Interviewer: The target is the anti-anti-sigma regulatory factor (antagonist of anti-sigma factor) from Nocardia.

Target sequence: MSMAATPRVRVSVTTPSDAVTLCAVAGEVDHFSADEFRAQLLTALRPGVPGLVIDLSRVAFFGVAGLHALFEARALAEDADIRVRVVTGPPCVTRLLDISRRLAHAPEPGFEVVHSLADALLETR

Starting minibinder sequence: MNNNKNSESKEEELLKMYEAYLKFFSSLVLESLKKKGSSLSKEEKKEIFKEFLEVMKADMKRVLQ

This is the structural model for those sequences.
Amino acid sequence: MSMAATPRVRVSVTTPSDAVTLCAVAGEVDHFSADEFRAQLLTALRPGVPGLVIDLSRVAFFGVAGLHALFEARALAEDADIRVRVVTGPPCVTRLLDISRRLAHAPEPGFEVVHSLADALLETR
Amino acid sequence: MNNNKNSESKEEELLKMYEAYLKFFSSLVLESLKKKGSSLSKEEKKEIFKEFLEVMKADMKRVLQ
Repeated sequence: MSMAATPRVRVSVTTPSDAVTLCAVAGEVDHFSADEFRAQLLTALRPGVPGLVIDLSRVAFFGVAGLHALFEARALAEDADIRVRVVTGPPCVTRLLDISRRLAHAPEPGFEVVHSLADALLETR
Repeated sequence: MNNNKNSESKEEELLKMYEAYLKFFSSLVLESLKKKGSSLSKEEKKEIFKEFLEVMKADMKRVLQ
């Protein structure tokens, strides 16, 4: 584990297949940790891998700075033709994603949301 | 002295957060208006703004701790 203290946010970036990168997030994404979260999201956008799953199901806190980083990552993913899916669950995540969806031009949703990591990893278009 | 510096640092941090969060929210609202503002009523926009303010306050409280 860490030699000092548990990081406020912890991000694990793995490639469960050639088709998808998995960015699993735990801890708290707030003003103090957003730069680290953003940097890890950008690292997870890998050339030649057409999918990114951002798994937020285990976060303890997710605030406006986290949502901002998601928007930045999505914009870069769109430029690179990478499909972004977000696994939700915690009320703090679902509330923010719902705010962004309601502001998006209907019927086009803000983020592609899934409620199961298994579905996110197995789903193809 | 130390208390004054700490208090001024927290106030500066809160101001930066306030500016960044409002700028971000404004960009979302402007994008919505550009595509089709008629998809959201005035009442819906007010409700969304109120919810955003609550979430913004939750973030800002973490600086005060």

Designer: All the structures and changes in binding discussed here are computed, not measured.

Interviewer: What does F25L+D59K do to the starting binder?

Designer: It is predicted to destabilize the complex severely. In the starting binder, F25 on helix 1 rests against target L103, while D59 on helix 2 contacts target F61 and G63 and hydrogen-bonds to the V64 backbone. The variant cannot be placed reliably, so its contacts are unknown. Lysine cannot accept a hydrogen bond as aspartate does, which may matter, but either mutation could contribute.

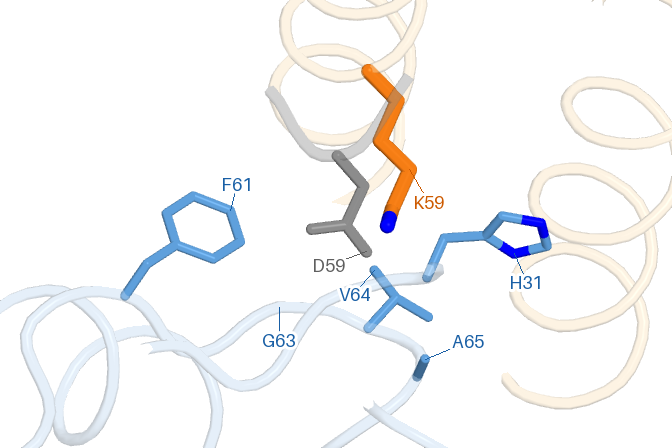
D59K is shown with the old side chain gray, the new one orange, and target H31, F61, G63, V64 and A65 blue. Each close-up shows one of several predicted models, with close polar atoms joined by dashes; a bond that most other predictions lack is treated as absent in the text.

Interviewer: How does S32G+R62Q compare with the start?

Designer: This pair is predicted to destabilize the complex. Binder S32 on helix 1 hydrogen-bonds to the backbone of target L103, which glycine only grazes. On helix 2, glutamine still reaches target E28 and D30, but with hydrogen bonds replacing R62's salt bridges. A neutral side chain probably suits that acidic patch less well, though the two effects cannot be separated.

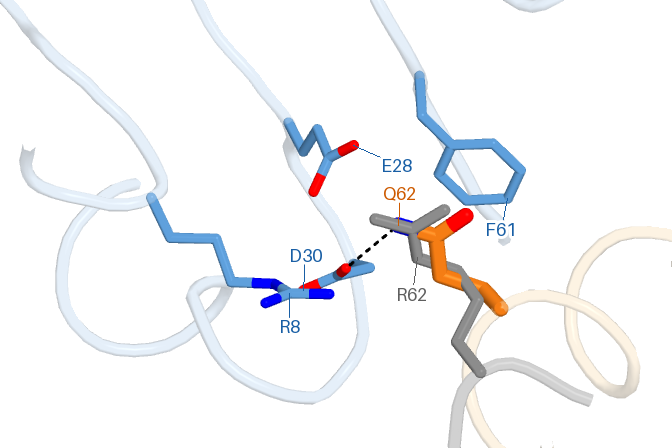
R62Q is shown with target R8, E28, D30 and F61.

Interviewer: And M1S+K36R?

Designer: It is predicted to stabilize the complex and becomes the current lead, carrying both mutations forward. Neither position, at the binder's N-terminus or in helix 1, contacts the target steadily in this comparison. Elsewhere, binder D59 gains a hydrogen bond to the target A65 backbone, binder V55 shifts from target V64 to I99, and binder A58 leaves target F61. These shifts do not clearly explain the gain.

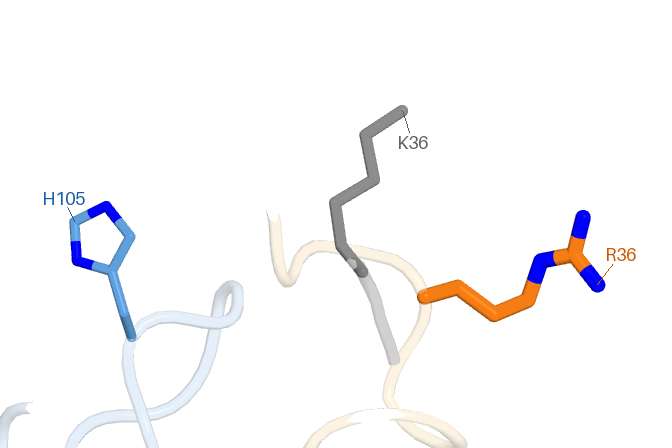
K36R is shown with target H105.

Interviewer: What happens with S38E+I48A?

Designer: Relative to the current lead, it is predicted to destabilize the complex. Binder loop position 38 has no lasting target contact with either residue. I48 on helix 2 lies against target R102 and L103, whereas alanine reaches only L103. Lost nonpolar packing is the likelier cause.

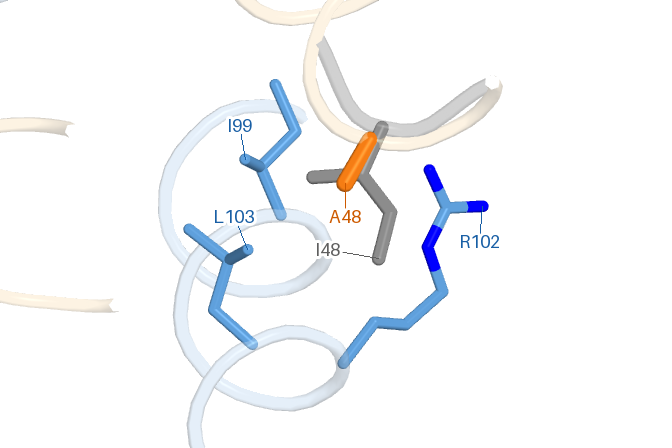
I48A is shown with target I99, R102 and L103.

Interviewer: What about E11I+V55E?

Designer: This variant is predicted to stabilize the complex, so both mutations join the current lead. Binder position 11 on helix 1 has no steady partner before or after. On helix 2, V55 touches target R95, L96 and I99. Glutamate gives up I99, keeps the other two and adds a salt bridge to R95, while binder A58 regains target F61. Combining packing with a complementary charge plausibly explains the gain, although V55E is not tested alone.

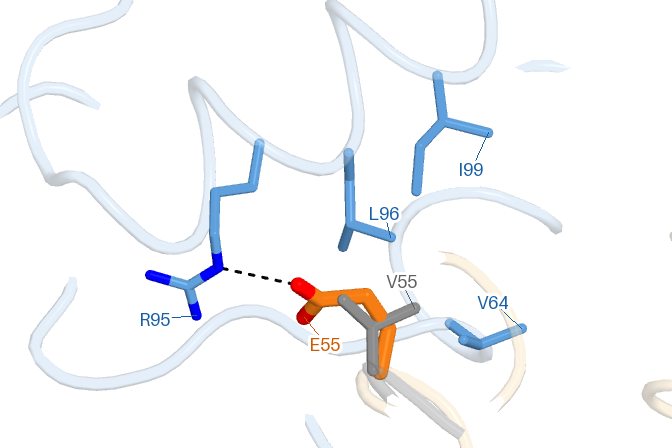
V55E is shown with target V64, R95, L96 and I99.

Interviewer: How does E31L+I48K fare?

Designer: It is predicted to destabilize the complex greatly, and no dependable bound arrangement emerges. Binder E31 on helix 1 has no regular target contact to lose. I48K, however, puts a positive charge where isoleucine meets target R102 and L103, so repulsion and poorer nonpolar packing are reasonable suspects.

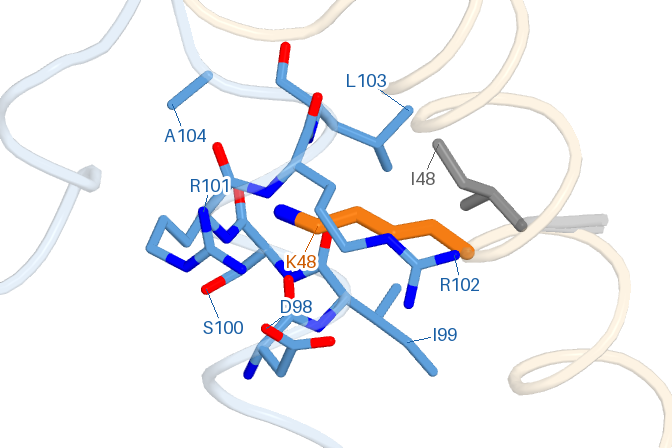
I48K is shown with target residues D98 through A104.

Interviewer: And N2S+N3E?

Designer: The stability of the complex is predicted to stay about the same. Both positions lie at the beginning of the binder's first helix and engage the target neither before nor after. Neither mutation is kept.

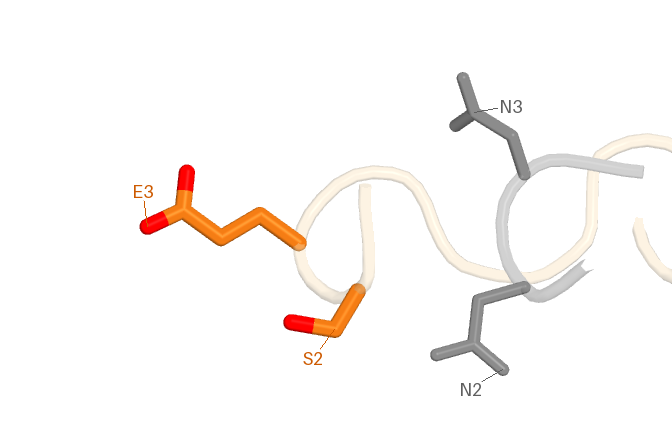
N2S+N3E is shown, with no target residue near enough to draw.

Interviewer: What does N2S+E13L do?

Designer: It is predicted to leave stability essentially unchanged, and the current lead stays. Binder E13 on helix 1 both touches and hydrogen-bonds to target H31. Leucine keeps only the packing, while binder D59 regains its bond to the target V64 backbone. The bond from position 13 seems dispensable if packing remains.

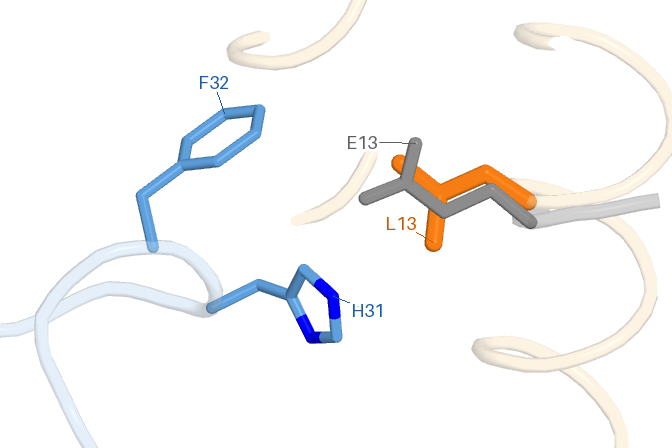
E13L is shown with target H31 and F32.

Interviewer: How about F25L+E47A?

Designer: These mutations are predicted to destabilize the complex. Binder F25 sits against target L103, which the smaller leucine hardly reaches. E47 on helix 2 only brushes target R102, and alanine loses that marginal contact. Losing the aromatic ring's reach probably matters more, though the lost charge could contribute.

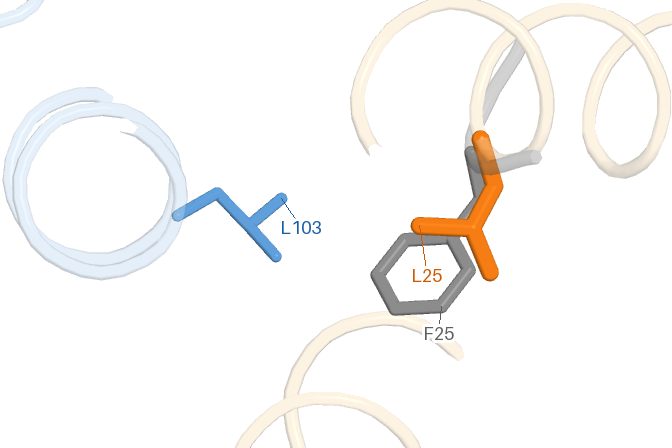
F25L is shown with target L103.

Interviewer: What comes of L14V+I48K?

Designer: It is predicted to destabilize the complex sharply, leaving no trustworthy placement. Binder L14 on helix 1 has no steady target contact, while I48 supports target R102 and L103. Both variants containing I48K fare alike with different companion mutations, which strengthens the inference that lysine does not suit this site.

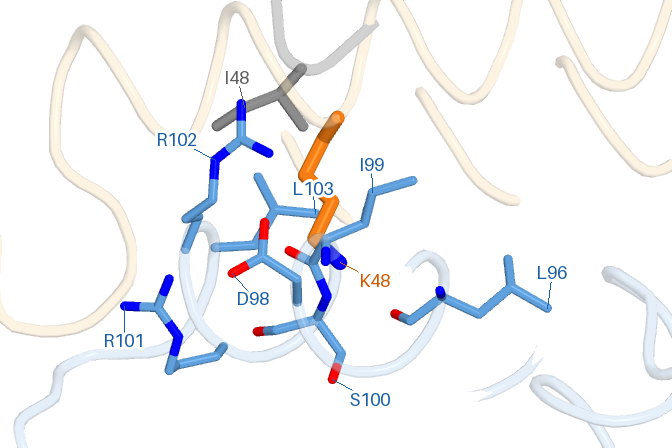
I48K is shown with target residues including L96, I99, R102 and L103.

Interviewer: And E13S+D59S?

Designer: A large destabilization of the complex is predicted. In the current lead, E13 contacts target H31, and D59 nestles against target D30 and F61 while hydrogen-bonding to the H31 and A65 backbones. Serines may be too short to maintain that network, but the variant's position is too uncertain to tell.

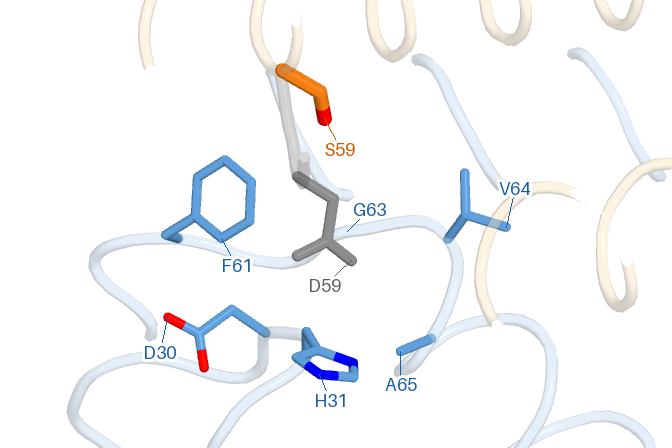
D59S is shown with target D30, H31, F61, G63, V64 and A65.

Interviewer: What is the result for F24Y+R62K?

Designer: It is predicted to destabilize the complex strongly, with no credible binding geometry. Binder F24 on helix 1 fits among target V64, L67, H68 and F71, where an added hydroxyl may be hard to accommodate. Lysine keeps R62's charge but lacks its broad guanidinium group for spanning target E28 and D30. Both mutations look conservative, and either could be responsible.

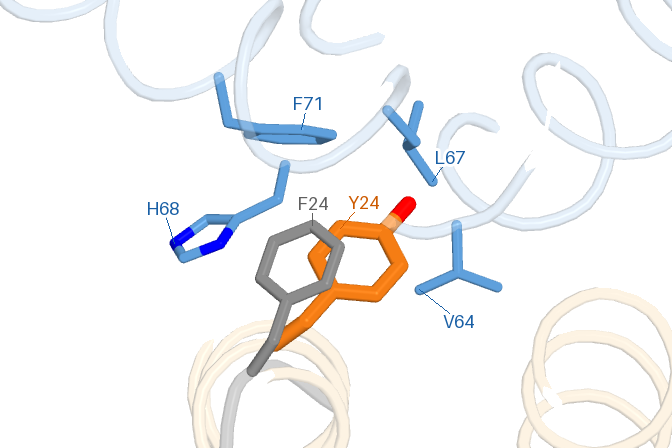
F24Y is shown with target V64, L67, H68 and F71.

Interviewer: How does E51M+V63A turn out?

Designer: This helix 2 pair is predicted to destabilize the complex substantially. Methionine retains binder E51's contact with target I99 and removes a like charge near target D98, but forfeits the salt bridge to R102. Alanine loses binder V63's contact with target F32 and just skims H31, and binder E13 stops packing against H31. The cost may come from both sites.

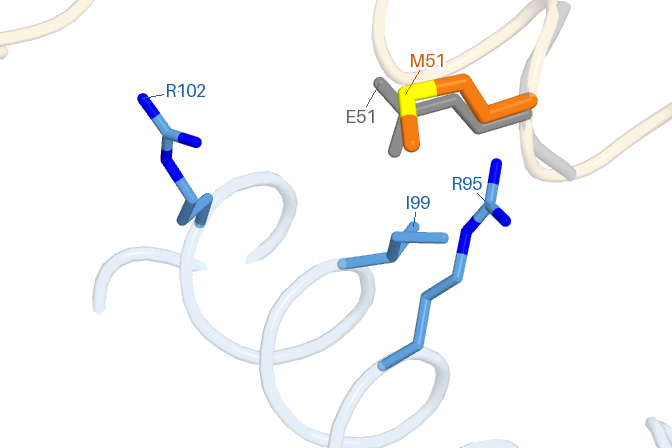
E51M is shown with target R95, I99 and R102.

Interviewer: What about S32L+R62Y?

Designer: It is predicted to destabilize the complex severely, and its new contacts cannot be assigned. Leucine lacks the hydroxyl that binder S32 can offer the target L103 backbone. Tyrosine cannot reproduce binder R62's salt bridges to target E28 and D30. As with S32G+R62Q, both positions change together, so their shares remain unclear.

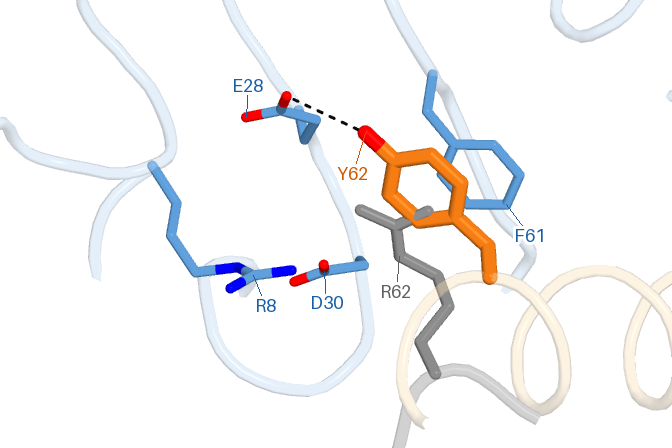
R62Y is shown with target R8, E28, D30 and F61.

Interviewer: And E55Q+R62E?

Designer: The prediction is a heavily destabilized complex with no well-defined arrangement. Glutamine removes the charge that binder E55 pairs with target R95. Glutamate at binder position 62 would face acidic target E28 and D30, and that repulsion probably outweighs any attraction to nearby R8.

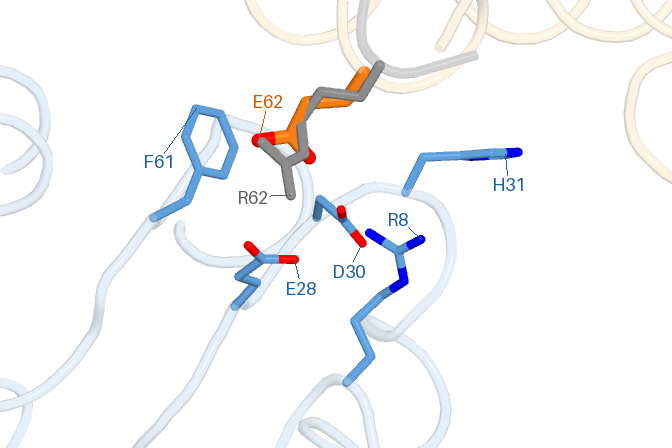
R62E is shown with target R8, E28, D30, H31 and F61.

Interviewer: What does R36L+E55Y do?

Designer: It is predicted to destabilize the complex greatly, with no reliable fit. Although binder R36 shows no steady contact when introduced, in the current lead it leans on and hydrogen-bonds to target H105. A leucine side chain cannot make that bond. Tyrosine at binder position 55 removes the charge facing target R95 and may crowd L96. Either change could matter.

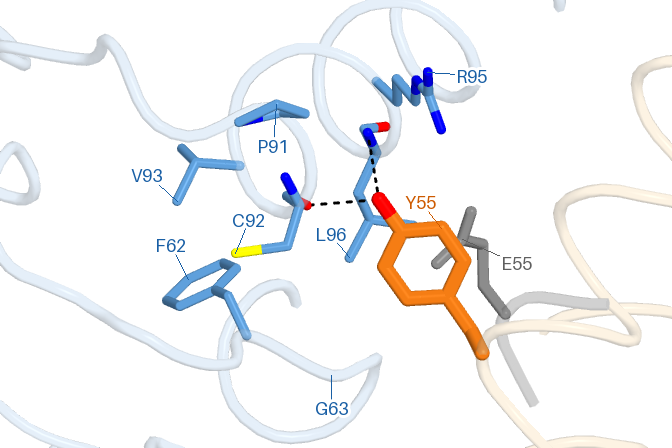
E55Y is shown with target residues including F62, G63, R95 and L96.

Interviewer: How does E13L+D59S compare?

Designer: It is predicted to destabilize the complex. Binder L13 still touches target H31. S59 hydrogen-bonds to the target V64 backbone, but loses aspartate's bonds to H31 and A65 and its packing with D30 and F61. Because E13L is tolerated alongside N2S, D59S is the probable cause. The penalty is smaller than for E13S+D59S, suggesting that leucine serves position 13 better than serine.

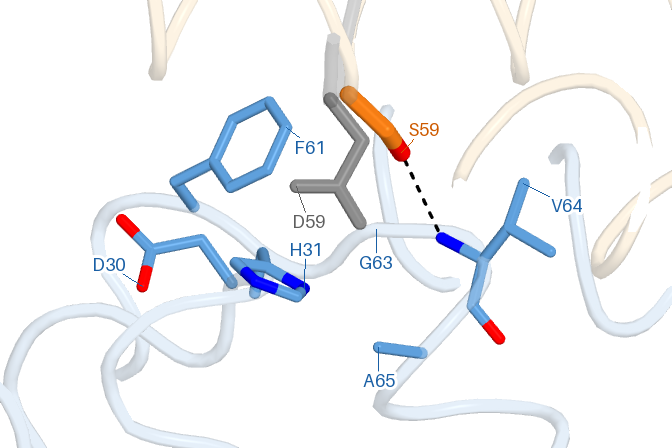
D59S is shown beside target D30, H31, F61, G63, V64 and A65.

Interviewer: Which design is best overall?

Designer: The one carrying M1S+E11I+K36R+V55E, which is predicted to form a much more stable complex than the start, with a confidently modelled interface.

Its sequence is: SNNNKNSESKIEELLKMYEAYLKFFSSLVLESLKKRGSSLSKEEKKEIFKEFLEEMKADMKRVLQ

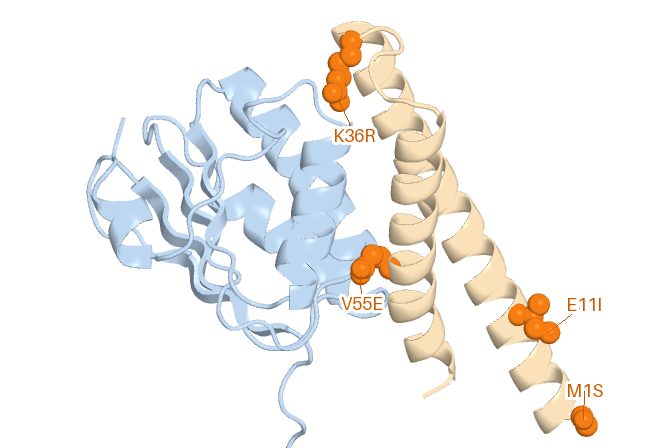
The whole final complex is shown with the target pale blue, the binder pale orange, and side chains that differ from the start as orange spheres.

Interviewer: What does this target want from a binder?

Designer: The predictions favor a nonpolar center flanked by matched charges, though paired mutations make each position's role an inference. On binder helix 1, Y21, F24, F25 and L28 cover the target surface around V64, F71 and L103, and I48 on helix 2 adds nonpolar bulk against target R102 and L103.

Around that center, they favor binder glutamates at 51 and 55 for target R102 and R95, arginine at 62 for target E28 and D30, and aspartate at 59 for backbone hydrogen bonds. Binder S32 and R36 supply hydrogen bonds to target L103 and H105, and binder V63 covers target F32. Position 13 appears to need enough side chain to lie against target H31.

The predictions argue against lysine at binder position 48 or 59, replacing R62, removing the charge at 51 or 55, adding a hydroxyl at 24, or shrinking the side chains at 25, 48, 59 and 63.